# Fitting a minibinder to the edge of an LCCL domain

How does a protein grip a surface made largely of glycine, serine, alanine and threonine? Such small residues offer little to hold, so a partner has to make use of exposed backbone and the occasional larger side chain. That is the problem posed by this site, a patch of strands and loops on an LCCL domain-containing protein from Roseibacterium elongatum.

Target sequence: MLAVAGLAAPALADWTASPQSMGLAGQVGQGFPYQCPPTGAVSQVIWGSGHYTSDSAICPAAVHAGRIDVAPGGVVSVVVTGPQTAYGGISRFGVTSNAYGAWDQSYGFR

Starting binder, 90 residues long: NEEELEEVLEENIVEIAEEALERGEARKIEIVVKIPEDGSKATLVIEFPRGPEVIMNDIDESIARRLKDFAERVFKERGVEVTVKIEVVQ

The structures here are computed, and every effect on binding comes from a calculation rather than an experiment.

At the outset, the binder's first helix lies along the target's Ala86, Tyr87, Gly88, Ile90 and Arg92, while its third strand makes a backbone hydrogen bond with the target's Ser91. Each candidate is an edited copy of the parent, meaning the best design up to that point.

## 1. Phenylalanine in place of Arg23

The binder bearing phenylalanine in place of Arg23 is predicted to stick to the target worse than the parent. Arg23, on the first helix, sits near the target's Arg92, so removing its positive charge might seem helpful. Yet the variant has no reliable placement on the target, which suggests that arginine contributes something an aromatic ring cannot. The parent stays.

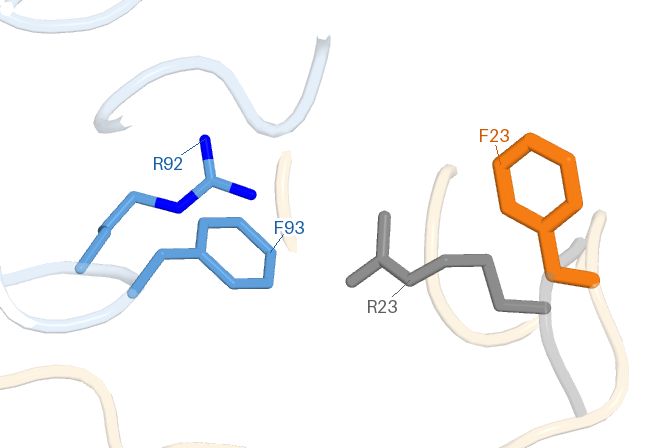
Phenylalanine in place of Arg23 near the target's Arg92 and Phe93, with the old side chain gray, the new one orange and target residues blue. Each close-up shows one of several predicted models, with close polar atoms joined by dashes; the description keeps to bonds found in a majority of the models.

## 2. Leucine in place of Ile16

With leucine in place of Ile16, much of the predicted affinity is lost. Ile16 reaches from the first helix to rest against the target's Arg92, and the leucine version cannot be positioned with confidence. The two side chains are equally large and both hydrophobic, so the fit probably depends on where the chain branches. Ile16 is kept.

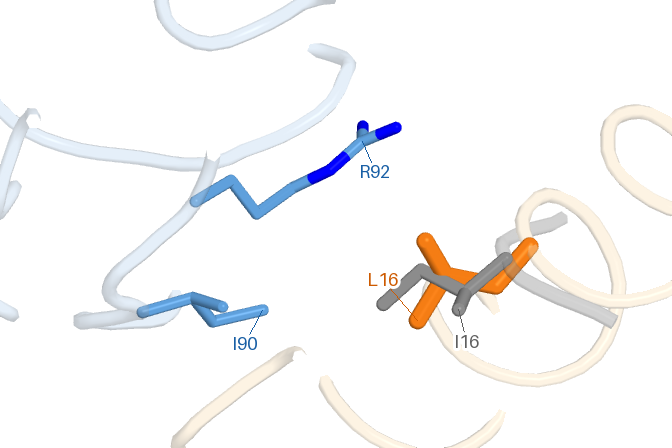
Leucine in place of Ile16, beside the target's Ile90 and Arg92.

## 3. Threonine in place of Val54

The variant with threonine in place of Val54 binds far worse in the model. Val54, on the third strand, also leans on the target's Arg92, and without it the docking becomes uncertain. Threonine has nearly the same shape but trades a methyl for a hydroxyl, so this spot appears to need a nonpolar surface. Valine remains.

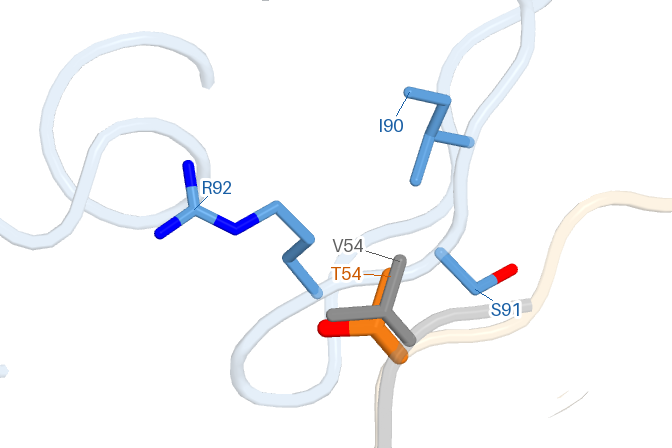
Threonine in place of Val54, with the target's Ile90, Ser91 and Arg92.

## 4. Leucine in place of Val8

With leucine in place of Val8, the computed strength of binding shrinks sharply. Val8, on the first helix, nestles against the target's Ala86 and Tyr87. The leucine variant finds no dependable binding arrangement, perhaps because this loop leaves no room for a longer side chain. The edit is dropped.

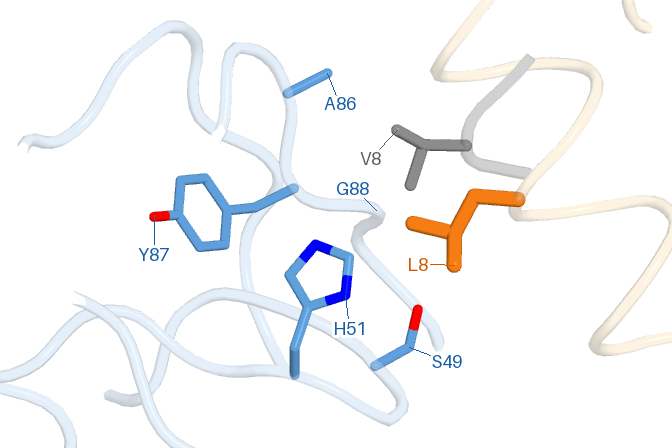
Leucine in place of Val8, near target residues including Ala86, Tyr87 and Gly88.

## 5. Alanine in place of Glu4

With alanine in place of Glu4, the modelled interaction gains strength over the parent. Both side chains only graze the target's Thr85 and Ala86, so the contacts do not explain the gain. Alanine may steady the start of the helix, or spare the interface a charge with no partner. This candidate becomes the parent.

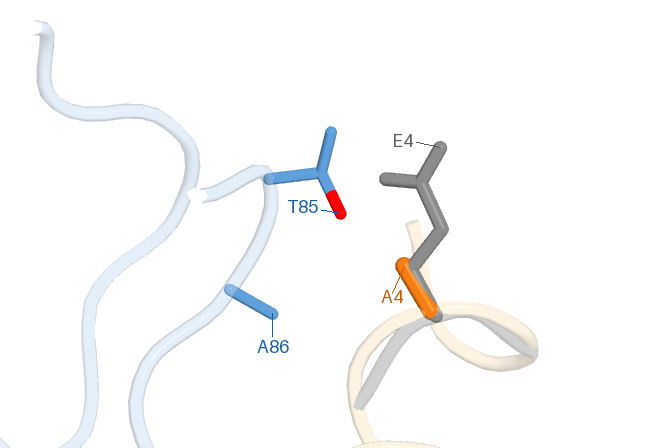
Alanine in place of Glu4, next to the target's Thr85 and Ala86.

## 6. Tryptophan in place of Val8

The binder bearing tryptophan in place of Val8 is expected to stick far worse than the parent. Valine's contact with the target's Ala86 and Tyr87 gives way to an unsettled complex. Together with the leucine result, this points to a space too tight for added bulk. Val8 stays.

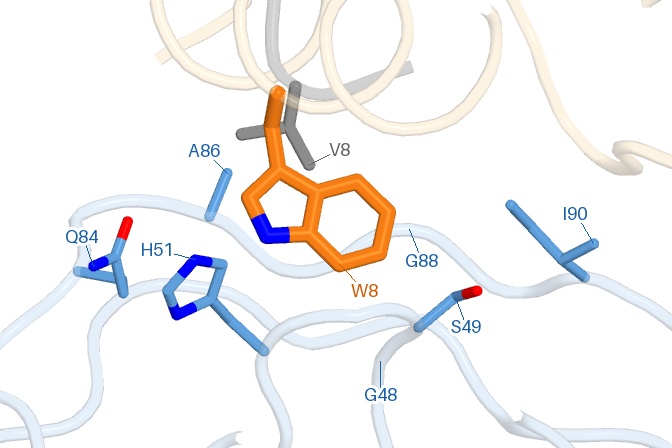
Tryptophan in place of Val8, among target residues including Ser49, His51, Ala86 and Gly88.

## 7. Phenylalanine in place of Ala4

As a result of putting phenylalanine in place of Ala4, computed affinity falls steeply. Alanine just brushes the target's Thr85 and Ala86, whereas the variant yields no trustworthy complex. A rigid ring may keep this end of the helix from seating, so a light contact need not mean there is space to fill. Alanine is retained.

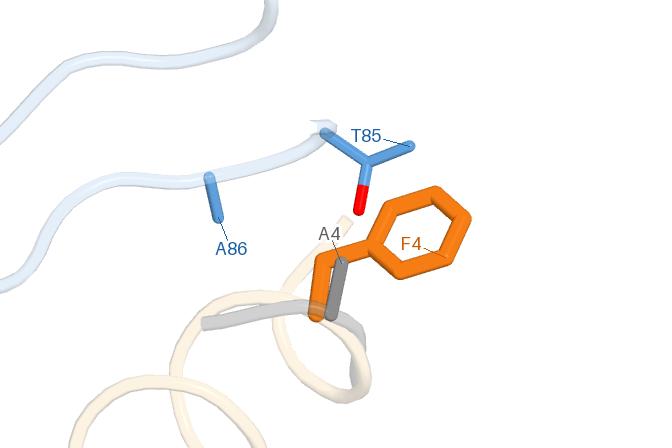
Phenylalanine in place of Ala4, overlaid on the parent's pose beside the target's Thr85 and Ala86.

## 8. Valine in place of Ile55

The variant with valine in place of Ile55 is predicted to bind about as well as the parent. Either residue touches the target's Ser91 and shares a backbone-to-backbone hydrogen bond with it. Both are branched residues that suit a strand, and isoleucine's extra carbon seems to matter little. With nothing gained, Ile55 stays.

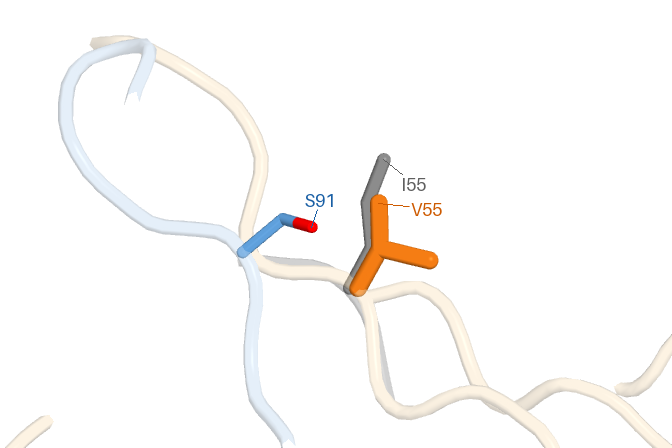
Valine in place of Ile55, alongside the target's Ser91.

## 9. Proline in place of Ala42, alanine in place of Lys68

With proline in place of Ala42 and alanine in place of Lys68, the predicted strength of binding grows. Position 42 lies in a binder loop and position 68 in the second helix, and neither makes lasting contact with the target before or after. The effect may come through the binder's own fold, since proline stiffens loops and alanine favors helices. Neither edit can be credited alone, and both pass into the new parent.

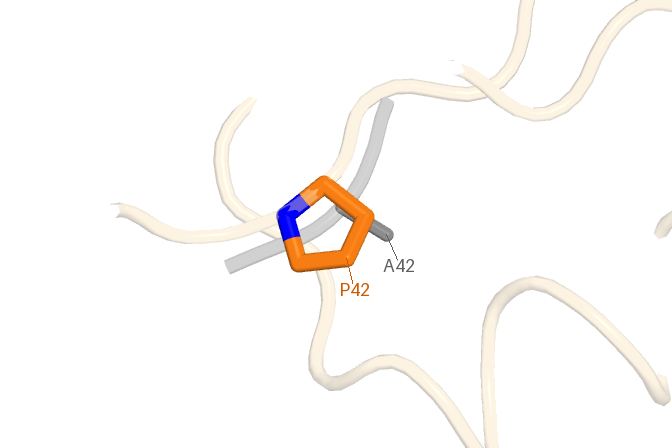
Proline in place of Ala42, with no target residue near enough to show.

## 10. Alanine in place of Val8, tyrosine in place of Asn12

With alanine in place of Val8 and tyrosine in place of Asn12, the modelled interaction loses a great deal of strength. In the parent, Val8 meets the target's Ala86 and Tyr87, while Asn12 touches its Ile90 and hydrogen-bonds to the backbone of its Ser49. The variant's position is uncertain. Alanine could leave a gap or tyrosine could crowd the site, and this pair cannot tell us which. Neither is kept.

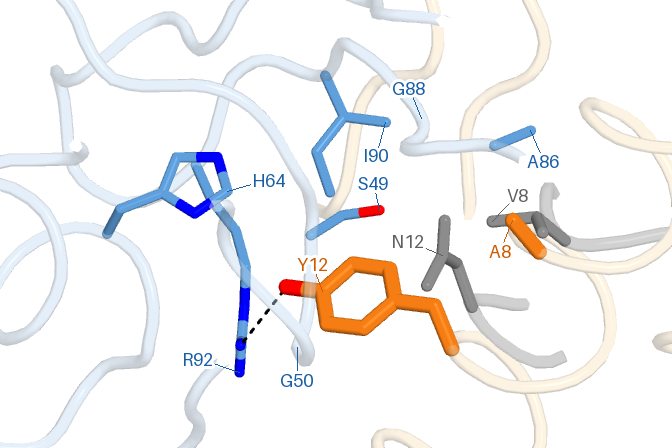
Alanine in place of Val8 and tyrosine in place of Asn12, near target residues including Ser49, Ala86 and Ile90.

## 11. Glycine in place of Glu15

The binder bearing glycine in place of Glu15 sticks far worse than the parent in the prediction. Glu15 only skims the target's Ser49 and Gly50, and glycine holds no contact. The binder's Arg23 also ceases to sit near the target's Arg92. These small changes hardly explain so large a loss, and a likelier cause is that glycine loosens the helix carrying so much of the interface. Glu15 remains.

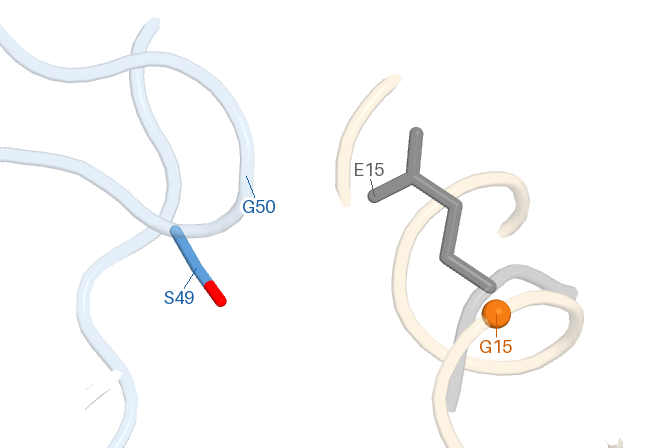
Glycine in place of Glu15, near the target's Ser49 and Gly50.

## 12. Lysine in place of Arg23

With lysine in place of Arg23, predicted affinity is lost. In the current parent, Arg23 hydrogen-bonds to the backbone of the target's Gly66, though it still lies near the like charge of Arg92. Lysine keeps the charge but forms no persistent contact. Arginine's reach and broad hydrogen-bonding tip seem to be what count, which would also fit the phenylalanine result. Arg23 stays.

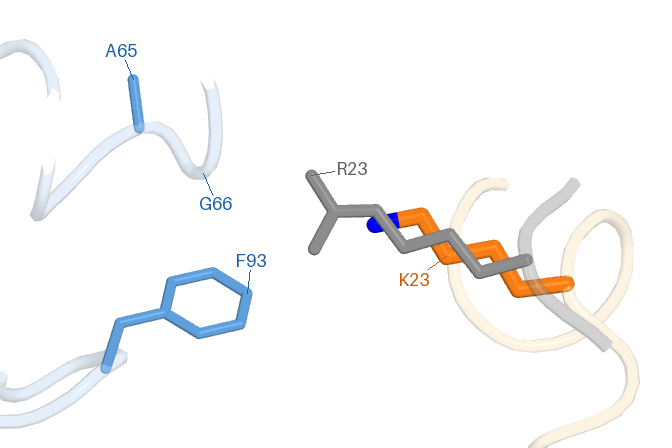
Lysine in place of Arg23, with the target's Ala65, Gly66 and Phe93.

## 13. Phenylalanine in place of Ala4, lysine in place of Ile16

The variant with phenylalanine in place of Ala4 and lysine in place of Ile16 is computed to bind far worse. The parent has Ala4 near the target's Thr85 and Ala86 and Ile16 against its Arg92, but the variant settles into no clear position. Lysine would put a positive charge beside that arginine. However, the phenylalanine was already very costly alone, so lysine's share is unknown. Both edits are discarded.

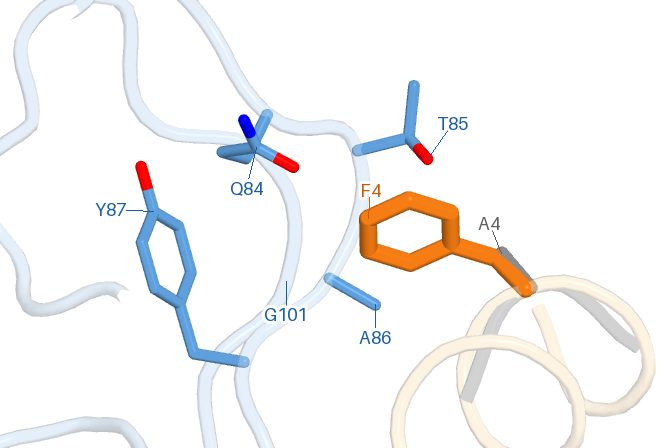
Phenylalanine in place of Ala4, overlaid on the parent's pose near target residues including Thr85, Ala86 and Tyr87.

## 14. Histidine in place of Asn57

With histidine in place of Asn57, the expected strength of binding grows. Asn57, on the third strand, makes only glancing contact with the target's Gly89, Ser91 and Thr96. Histidine lies against Gly89 and Ile90, hydrogen-bonds to both the side chain and backbone of Ser91, and pairs its own backbone with that of Gly89.

A flat, polar ring plausibly suits this surface because it can lie close over a glycine while reaching a serine, helping the two strands pair further. This candidate becomes the parent.

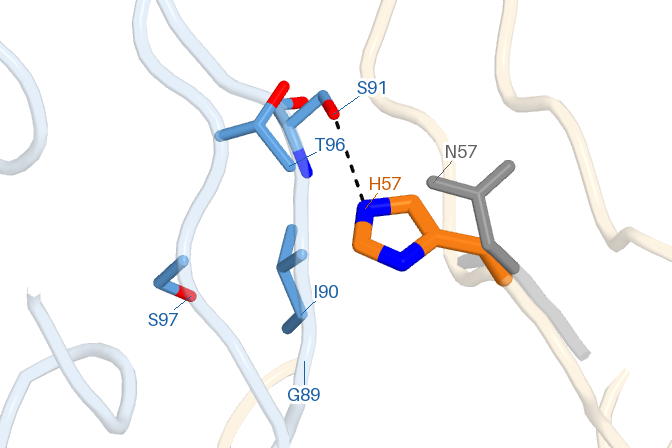
Histidine in place of Asn57, with the target's Gly89, Ile90, Ser91, Thr96 and Ser97.

## 15. Valine in place of Ala4, isoleucine in place of Arg23

With valine in place of Ala4 and isoleucine in place of Arg23, the predicted interaction is much weaker than the parent's. Valine presses more firmly on the target's Ala86, while isoleucine gives up the hydrogen bond to its Gly66. Elsewhere, the binder's Val8 loses touch with Ala86, His57 loses its bond to the Ser91 backbone, and Asn12 gains one to Ser49. The binder may have shifted slightly, and either edit could be responsible. The parent stands.

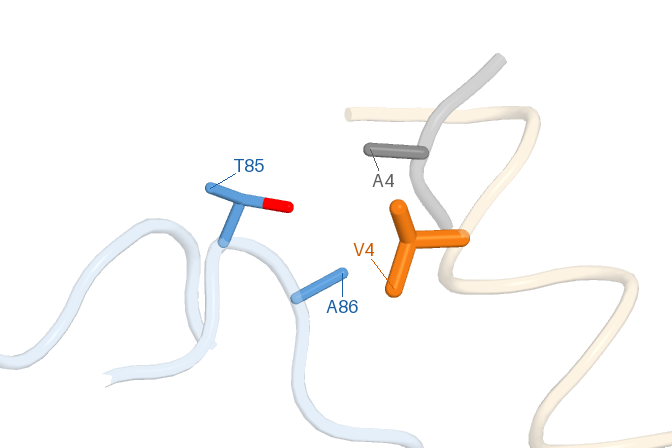
Valine in place of Ala4, beside the target's Thr85 and Ala86.

## 16. Glutamine in place of Asn12

The binder bearing glutamine in place of Asn12 is predicted to stick about as well as the parent. The longer amide still touches the target's Ile90, and now rests against Ser49 and hydrogen-bonds to its side chain instead of its backbone. Meanwhile, the binder's His57 loses its bond to the target's Ser91 backbone. The changes may roughly cancel, and Asn12 is kept.

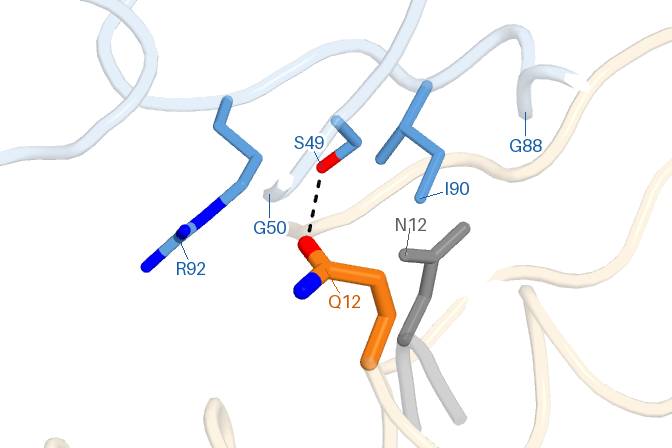
Glutamine in place of Asn12, near target residues including Ser49, Gly50 and Ile90.

## 17. Aspartate in place of Ile16, aspartate in place of Glu53

With aspartate in place of both Ile16 and Glu53, modelled affinity drops heavily. Ile16 had rested on the target's Arg92, while Glu53, in a loop, only lightly met Ser91 and Arg92. The variant cannot be placed reliably. An acid beside arginine sounds attractive, but it removes a nonpolar contact where even leucine was costly. That makes position 16 the likelier cause, though the edits are not separated. Neither is adopted.

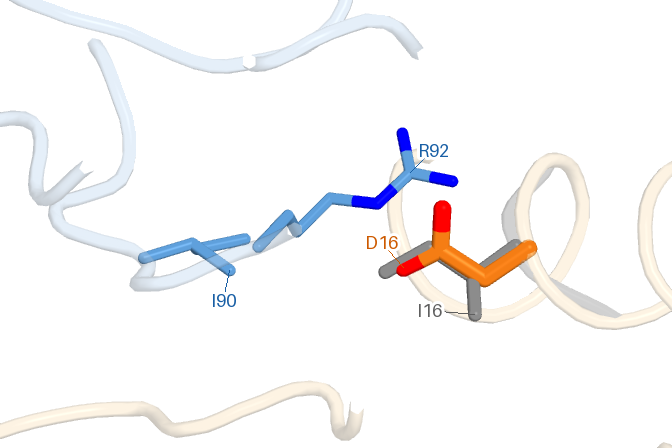
Aspartate in place of Ile16, overlaid on the parent's pose near the target's Ile90 and Arg92.

## What this target wants

The best design is candidate 14, which carries alanine in place of Glu4, proline in place of Ala42, histidine in place of Asn57 and alanine in place of Lys68. It is predicted to bind far better than the starting design, with a confidently modelled interface.

Final sequence: NEEALEEVLEENIVEIAEEALERGEARKIEIVVKIPEDGSKPTLVIEFPRGPEVIMHDIDESIARRLADFAERVFKERGVEVTVKIEVVQ

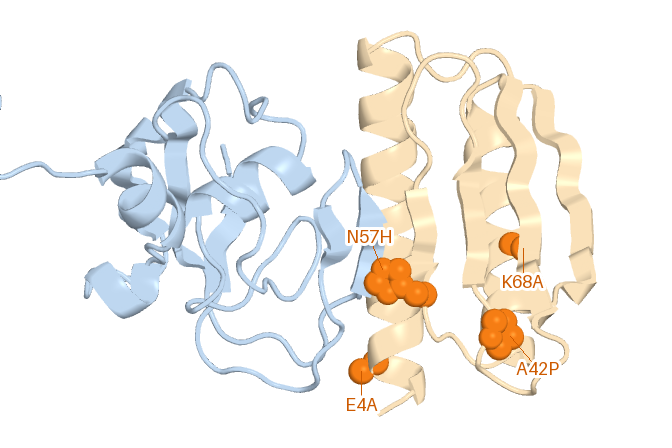
The final complex, with the target pale blue, the binder pale orange and the side chains that differ from the start as orange spheres.

The predictions favor a binder that pairs a strand with the target's Gly89 to Ser91 and lays a helix alongside. On the strand, isoleucine or valine serves at position 55, and histidine at 57 adds close contact and hydrogen bonds. The target's Ile90 is covered by the binder's Leu9, Asn12 and Met56, and its Phe93 by Pro52, although of these only position 12 was varied. There, either amide side chain is accommodated.

Around the target's Arg92, the models favor the branched, nonpolar Ile16 and Val54, with Glu19 supplying a salt bridge. Arginine is preferred at binder position 23, where it reaches the backbone of the target's Gly66. Near the target's Ala86, which the binder's Leu5 also touches, compact residues fare best: alanine at position 4 and valine at 8. Away from the interface, Pro42 and Ala68 are favored as a pair.

The changes to avoid, by these predictions, are added bulk at positions 4 and 8, a different shape at 16, a polar group at 54, and glycine in the middle of the binding helix.